Side-chain changes in a minibinder against a WYL domain-containing protein

The target was a WYL domain-containing protein from Coriobacteriales.

Target sequence: MRGLVAEEVECRRPWRFEIEFDEGKAAPHGTTADELYDRVGAFVEPYGNVRVARGTWQVCEGADEFRAQPVALARLVRERWVMQSVRAITYCEDGVEGDYLDVVRRVSPRLICD

Starting binder sequence: MAKKKKKASKRVLREVLRILPHKVMGGDDPESIRAEFRALIKKYGDVLDEEQIQVISTVAEELIKELEQ

This is the structural model for those sequences.
Amino acid sequence: MRGLVAEEVECRRPWRFEIEFDEGKAAPHGTTADELYDRVGAFVEPYGNVRVARGTWQVCEGADEFRAQPVALARLVRERWVMQSVRAITYCEDGVEGDYLDVVRRVSPRLICD
Amino acid sequence: MAKKKKKASKRVLREVLRILPHKVMGGDDPESIRAEFRALIKKYGDVLDEEQIQVISTVAEELIKELEQ
């Protein structure tokens, strides 16, 4: 059975999150999704993240995973411009994927926009 | 059995670390935050090992320091 843990190895990529913005929610506020992704980058990259796709950031090699992901995300969702236009935030931590907006709904429901 | 226990421990650690920044940033004072931290450790302490508890402690104090700025 030792060879059957190969799936777990592929899930050991750096921690990452993916965020999707809703263009219909962004337009009334005078912004484009591209501008929002750029703002997310400016916000989370100082915490130790690098952008690896349009809406995806992962932990930089050697950076503190907790600061880069849980802390940065907790601060990010306190930004009105994020929550008023966000559609989804997904995190992946050592192969465990989750819905970050579900975390916010459980712990800080006041931050959720309708 | 041991593998499942270790996996559950990692999930608990991740859940605590995911929740902790929200508790800190909710405007609580440092002593209030430390009380919440102790409650979390008490709640999950039988699942978490000593190294994991130390990680949580270090993170909690780091976040509390950021509150002081």

All structures and binding effects described here were predicted computationally rather than measured.

The first design changed the starting binder by Lys10Arg/Pro21Thr/Gly26Ala. Lys10 had formed a salt bridge with target Asp94, Pro21 had rested against target Phe66, Val71 and Ala74, and Gly26 had grazed target Arg78. The design ranked far better and became the template. In a shifted pose, Arg10 bridged target Glu65 and Asp94 and lay against target Phe66, despite the like charge of target Arg12 nearby. Thr21 met target Pro70 and Val71, while Ala26 made only light contacts. Arginine's broad charged group may suit the acidic pair, and removing proline and glycine may have steadied the first helix, but these contributions were not separated.

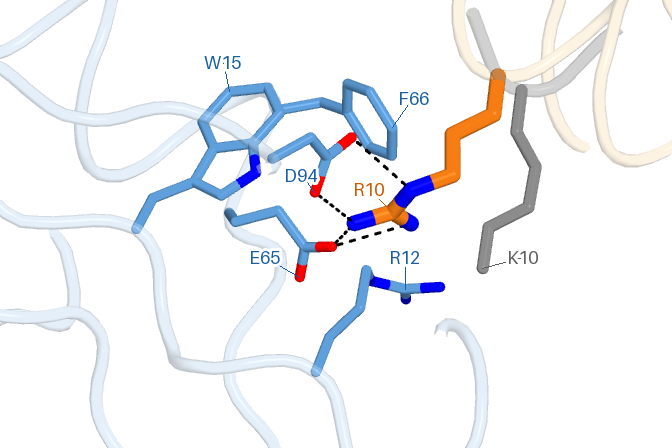
Lys10Arg near target Arg12, Glu65, Phe66 and Asp94, with the old binder overlaid on the new pose (old side chain gray, new orange, target residues blue). Only one of the repeated predictions is pictured each time, with dashes for its possible hydrogen bonds; the description keeps to bonds found in a majority of the models.

Glu62Gln/Glu66Asp altered the binder's third helix, where Glu62 had formed a salt bridge with target Arg67 and a backbone hydrogen bond with target Arg75, and Glu66 had paired with Arg75. The design outperformed the template in silico and replaced it. Asp66 kept the salt bridge using a shorter side chain, whereas Gln62 only brushed target Arg67. The bridge from position 62 was apparently dispensable, although the contacts did not explain the gain.

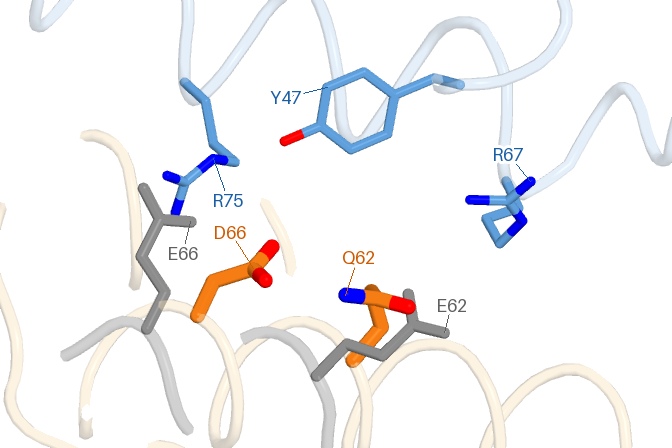
Glu62Gln and Glu66Asp with target Tyr47, Arg67 and Arg75.

In His22Ala/Val59Ile/Gln62Met, the histidine being replaced had lain against target Val103 and Val107, while the valine and, faintly, the glutamine had touched target Arg67. This combination was computed to be strongly unfavorable. Ala22 retained only target Val107, Ile59 contacted target Phe66, and Met62 reached target Arg67 and Val71. Losing the histidine ring may have left the target's valines poorly covered, though the larger side chains on the third helix could also have been responsible.

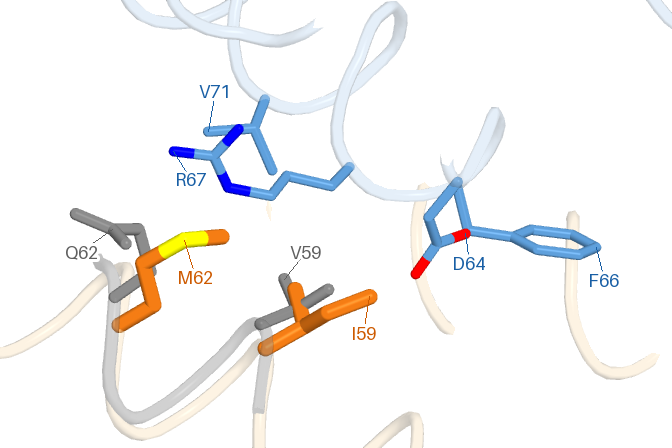
Val59Ile and Gln62Met with target Phe66, Arg67 and Val71.

The next design carried Arg14Lys/Ala26Leu/Asp66Glu. Arg14 had contacted target Trp15 and paired with target Glu93, Ala26 had skirted target Arg78, Val107 and Ser108, and Asp66 had paired with target Arg75. It ranked far worse, and the binder could not be placed reliably enough to assign contacts. Since Glu66 had been accommodated earlier, crowding by Leu26 or loss of the arginine seemed the likelier cause.

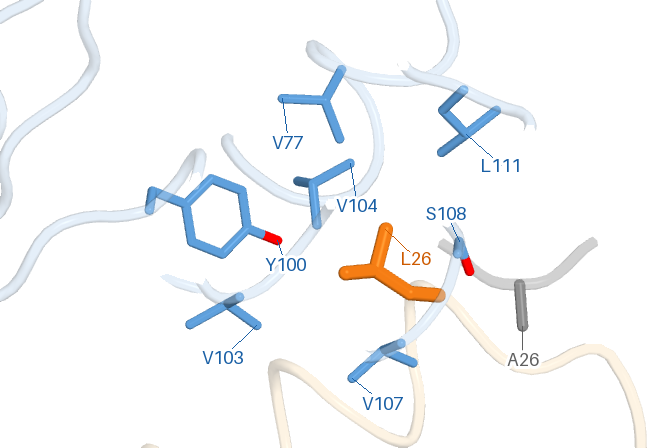
Ala26Leu with target Val77, Tyr100, Val107 and Ser108.

His22Tyr/Val59Leu enlarged two binder residues that had contacted, respectively, the target's Val103 and Val107 and its Arg67. Binding was predicted to diminish sharply. Both replacements kept the same partners, but binder Met25 lost its contact with target Val103 and its backbone hydrogen bond to target Ser108. The added bulk may have disturbed the seating of the first helix without reaching any new surface.

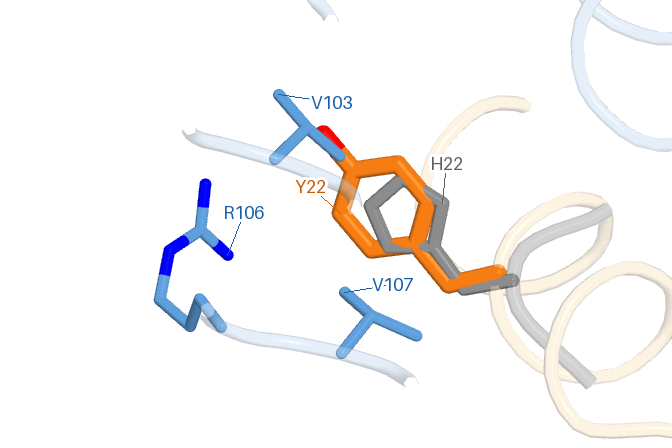
His22Tyr with target Val103, Arg106 and Val107.

Thr21Ile/Ala26Val placed larger hydrophobic side chains where threonine had met target Pro70 and Val71 and alanine had lightly touched target Arg78, Val107 and Ser108. The design underperformed badly in silico. Ile21 kept the same neighbors and Val26 settled against target Val107, while binder Arg10 lost target Phe66 and binder Met25 lost target Val103. One or both sites probably had little spare room, even beside a nonpolar target surface.

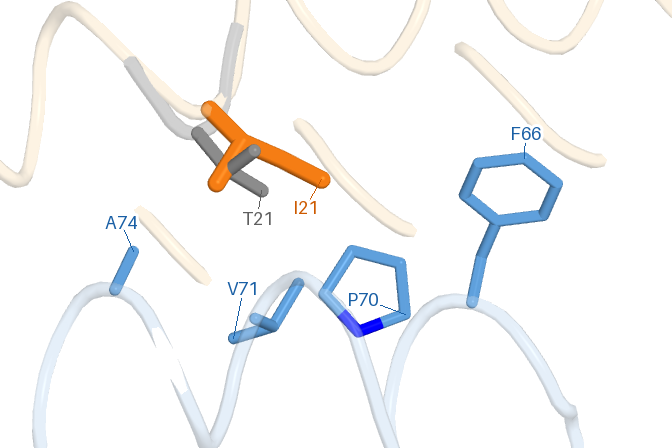
Thr21Ile with target Phe66, Pro70, Val71 and Ala74.

With His22Met/Val59Tyr, the changes again fell on the histidine beside target Val103 and Val107 and the valine beside target Arg67. The result ranked far below the template. Met22 preserved the histidine's contacts, and Tyr59 lay against target Phe66 and Val71, hydrogen bonding to the Phe66 backbone. Binder Arg10 and Leu13, however, both lost that phenylalanine, suggesting that the tyrosine gained its contacts at the expense of the first helix.

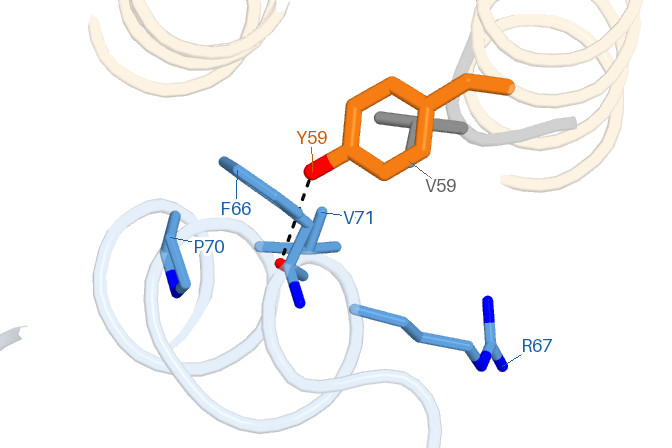
Val59Tyr with target Phe66, Arg67, Pro70 and Val71.

Ala2Thr/Val24Tyr/Met25Val followed. Ala2 had made no lasting contact, and Val24 had only grazed target Arg75 and Arg78. Met25 had extended among target Val77, Tyr100, Val103, Val104 and Val107, with backbone hydrogen bonds to target Arg78 and Ser108. The combination was predicted to boost binding greatly and was adopted as the template. Tyr24 lay against target Ala74, Arg75 and Arg78; Val25 fitted among target Ala74, Val77 and Val107 and kept the backbone bonds; Thr2 remained free. An aromatic ring suits the flat faces and aliphatic stems of arginines, and the compact valine may have let the helix seat more snugly, although neither change was tested alone.

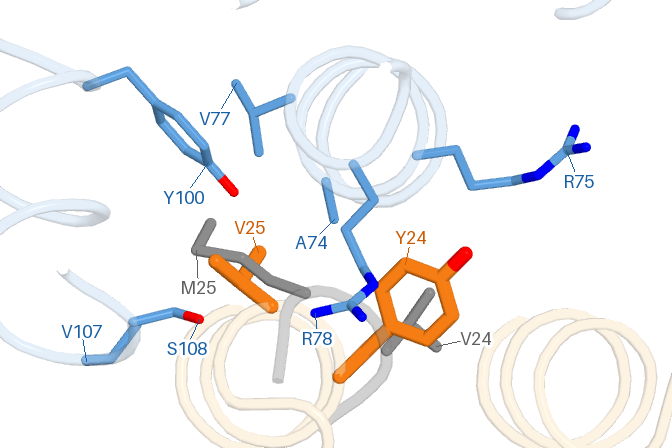
Val24Tyr and Met25Val with target Ala74, Arg75, Val77, Arg78 and Val107.

Leu13Ala/His22Glu replaced binder residues that had rested on target Phe66 and Val103, respectively. This design ranked worse. The pose shifted, bringing Ala13 against target Trp15, Glu65 and Phe66, while Glu22 found no stable partner and binder Arg10 and Leu17 left target Phe66. A carboxylate is a poor match for a valine surface, and the smaller residue at 13 may have let the helix slip.

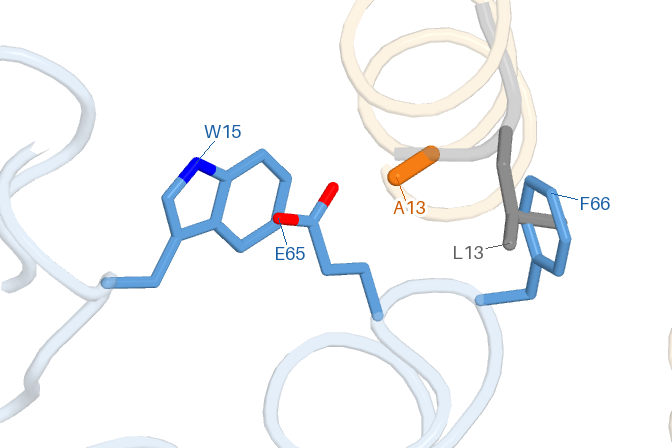
Leu13Ala with target Trp15, Glu65 and Phe66, the old binder overlaid on the new pose.

Before Leu17Val/Ala26Asn/Asp66Glu, the leucine had contacted target Phe66 and Pro70, the alanine target Val107, and the aspartate target Arg75. The changes were computed to be highly unfavorable. In a displaced pose, Val17 met target Trp15 and Pro70 but not Phe66, Asn26 hydrogen bonded to target Ser108 and, through backbone, to target Arg110, and Glu66 kept the salt bridge. The new polar bonds apparently did not offset the nonpolar contacts lost at Phe66 and Val107.

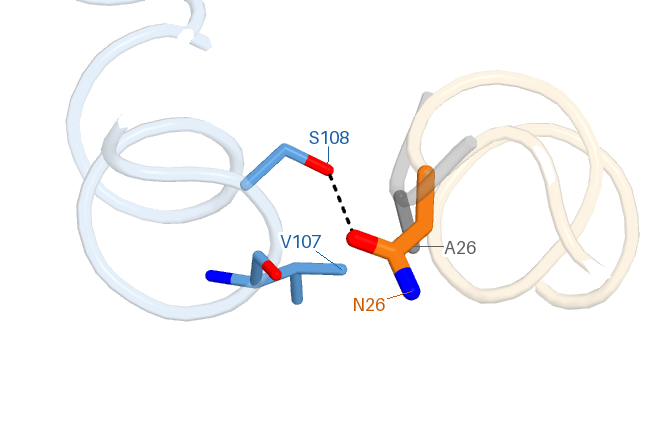
Ala26Asn with target Val107 and Ser108.

Another design combined Arg10Gly/Leu17Met/Tyr24Ile. Arg10 had bridged target Glu65 and Asp94 and touched target Arg12 and Phe66, Leu17 had spanned target Phe66 and Pro70, and Tyr24 had covered target Ala74, Arg75 and Arg78. In silico it underperformed by a wide margin. Gly10 held nothing, Met17 lost target Pro70, and Ile24 fell short of target Arg78. Losses at both ends of the helix plausibly added up, and glycine may also have loosened the helix itself.

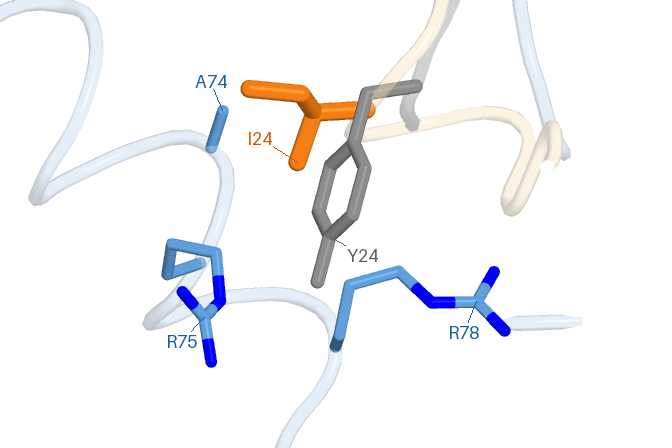
Tyr24Ile with target Ala74, Arg75 and Arg78.

Lys7Arg/Val55Ile changed a binder lysine that had brushed target Glu10 and a valine that had lain against target Phe66 and Arg67. The ranking was essentially unchanged, and the template was retained. Arg7 made no persistent contact, and Ile55 kept the valine's partners, so the extra carbon seemed to be tolerated without benefit.

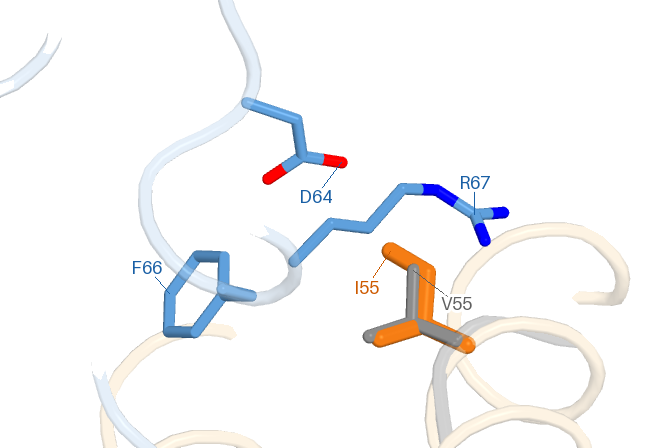
Val55Ile with target Asp64, Phe66 and Arg67.

Lys6Ala/Val55Ile paired the same change beside target Phe66 and Arg67 with replacement of a lysine that had no steady partner. The computed effect was neutral, and neither change was kept. Ala6 stayed clear of the target and Ile55 behaved as before, consistent with position 6 lying outside the interface.

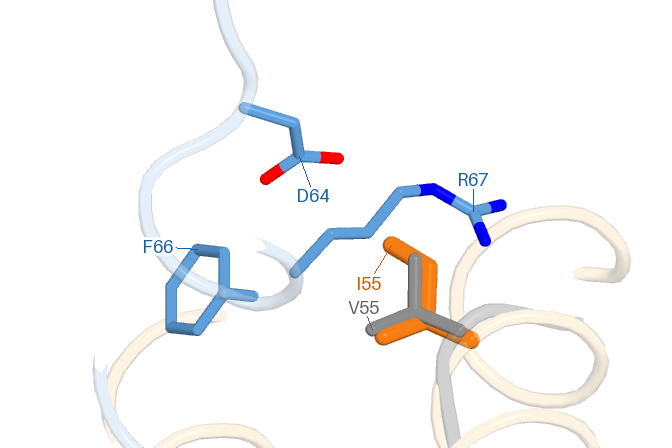
Val55Ile with neighboring target residues Asp64, Phe66 and Arg67.

Ala26Gln/Asp66Gln put glutamine in place of the alanine against target Val107 and the aspartate paired with target Arg75. A large loss of binding was predicted. The pose moved, leaving Gln26 without a partner and Gln66 only skimming target Arg75, while binder Arg10 lost target Glu65 and Phe66. A neutral amide cannot supply a salt bridge, and glutamine was probably too large for position 26; either could have unseated the binder.

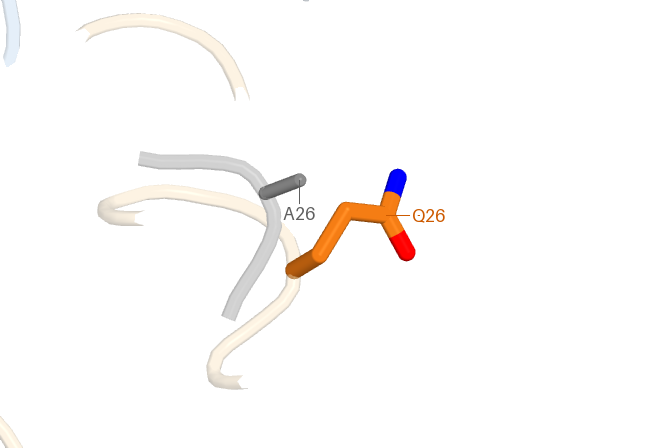
Ala26Gln with the old binder overlaid on the new pose and no target residue near enough to draw.

In Lys7Asn/Arg10Gln/Val55Leu, the original lysine had grazed target Glu10, the arginine had bridged target Glu65 and Asp94, and the valine had contacted target Phe66 and Arg67. The design ranked below the template. Asn7 was unengaged, and Gln10 and Leu55 each retained only target Phe66. Loss of the salt bridges at position 10 was the most plausible cause, in line with the earlier glycine variant.

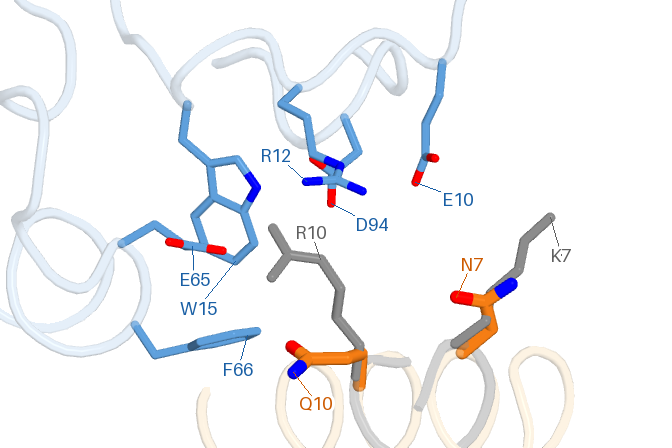
Lys7Asn and Arg10Gln with target Glu10, Arg12, Glu65, Phe66 and Asp94.

Arg14His/Arg18Phe/Asp66Phe replaced binder residues that had formed salt bridges with target Asp94, Glu93 and Arg75, respectively; Arg14 had also touched target Trp15. The set was computed to be very unfavorable. The binder adopted a different pose, with His14 hydrogen bonded to target Glu93, Phe18 among target Trp15, Gln69, Pro70, Tyr91 and Tyr100, and binder Phe66 unengaged. Extensive ring contacts apparently could not substitute for the charge pairs that had oriented the binder.

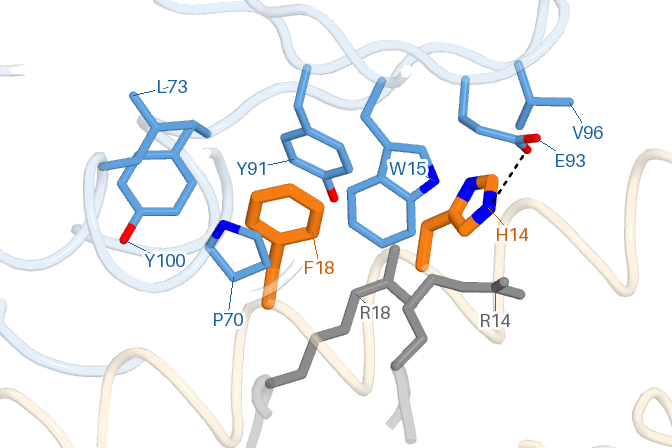
Arg14His and Arg18Phe with target Trp15, Pro70, Tyr91, Glu93 and Tyr100.

Lys3Arg/Gln54Arg/Gln62Arg introduced arginines at the binder's margins. Lys3 had lacked a stable partner, Gln54 had brushed target Arg67, and Gln62 had brushed target Tyr47 and Val71. The design ranked about level with the template and was not adopted. Arg3, Arg54 and Arg62 only grazed the target, at Glu7 and Glu8, Arg67, and Tyr47, respectively, and were probably too exposed to matter.

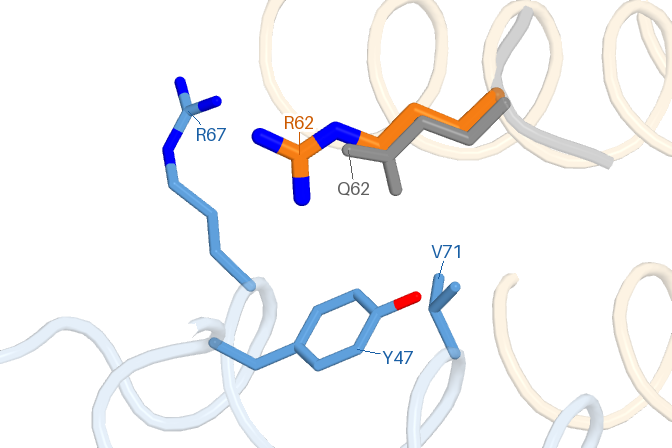
Gln62Arg with target Tyr47, Arg67 and Val71.

The best design overall carried Ala2Thr/Lys10Arg/Pro21Thr/Val24Tyr/Met25Val/Gly26Ala/Glu62Gln/Glu66Asp. It ranked far better than the starting binder, and its interface was modelled with confidence.

Final binder sequence: MTKKKKKASRRVLREVLRILTHKYVAGDDPESIRAEFRALIKKYGDVLDEEQIQVISTVAEQLIKDLEQ

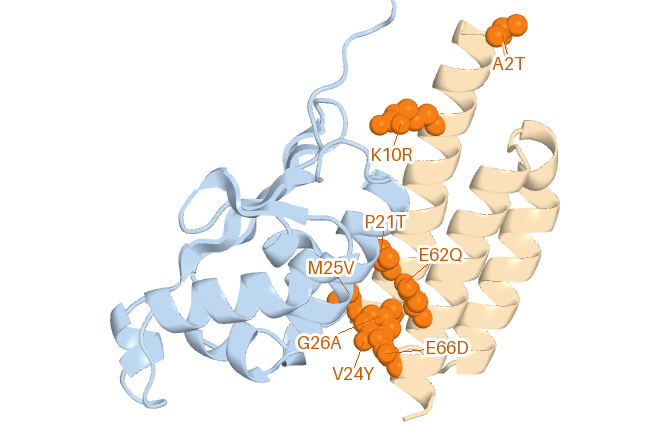
The final complex, with the target pale blue, the binder pale orange and side chains that differ from the start as orange spheres.

The predictions favored a binder whose first helix laid nonpolar side chains across the target, with charge pairs on either side. Arginines at binder positions 10, 14 and 18 matched target Glu65, Asp94 and Glu93, and an acid at 66, preferably aspartate, matched target Arg75. Between these, leucines at 13 and 17 covered target Phe66, Thr21 fitted against target Pro70 and Ala74, and His22 met target Val103. The preferred end of the helix had an aromatic ring at 24 over target Arg75 and Arg78, a compact hydrophobe at 25 by target Val77 and Val107, and alanine at 26. On the third helix, Val55 and Val59 added nonpolar contact, and Thr58 hydrogen bonded to target Arg67.

Binder positions 3, 6, 7, 54 and 62 appeared tolerant, and 55 accepted isoleucine. The predictions disfavored designs that removed the charges at 10, 14, 18 or 66, shortened the leucines, replaced His22 or Tyr24, or enlarged 21, 26 or 59. Because the changes were made in groups, these preferences at single positions remained inferences.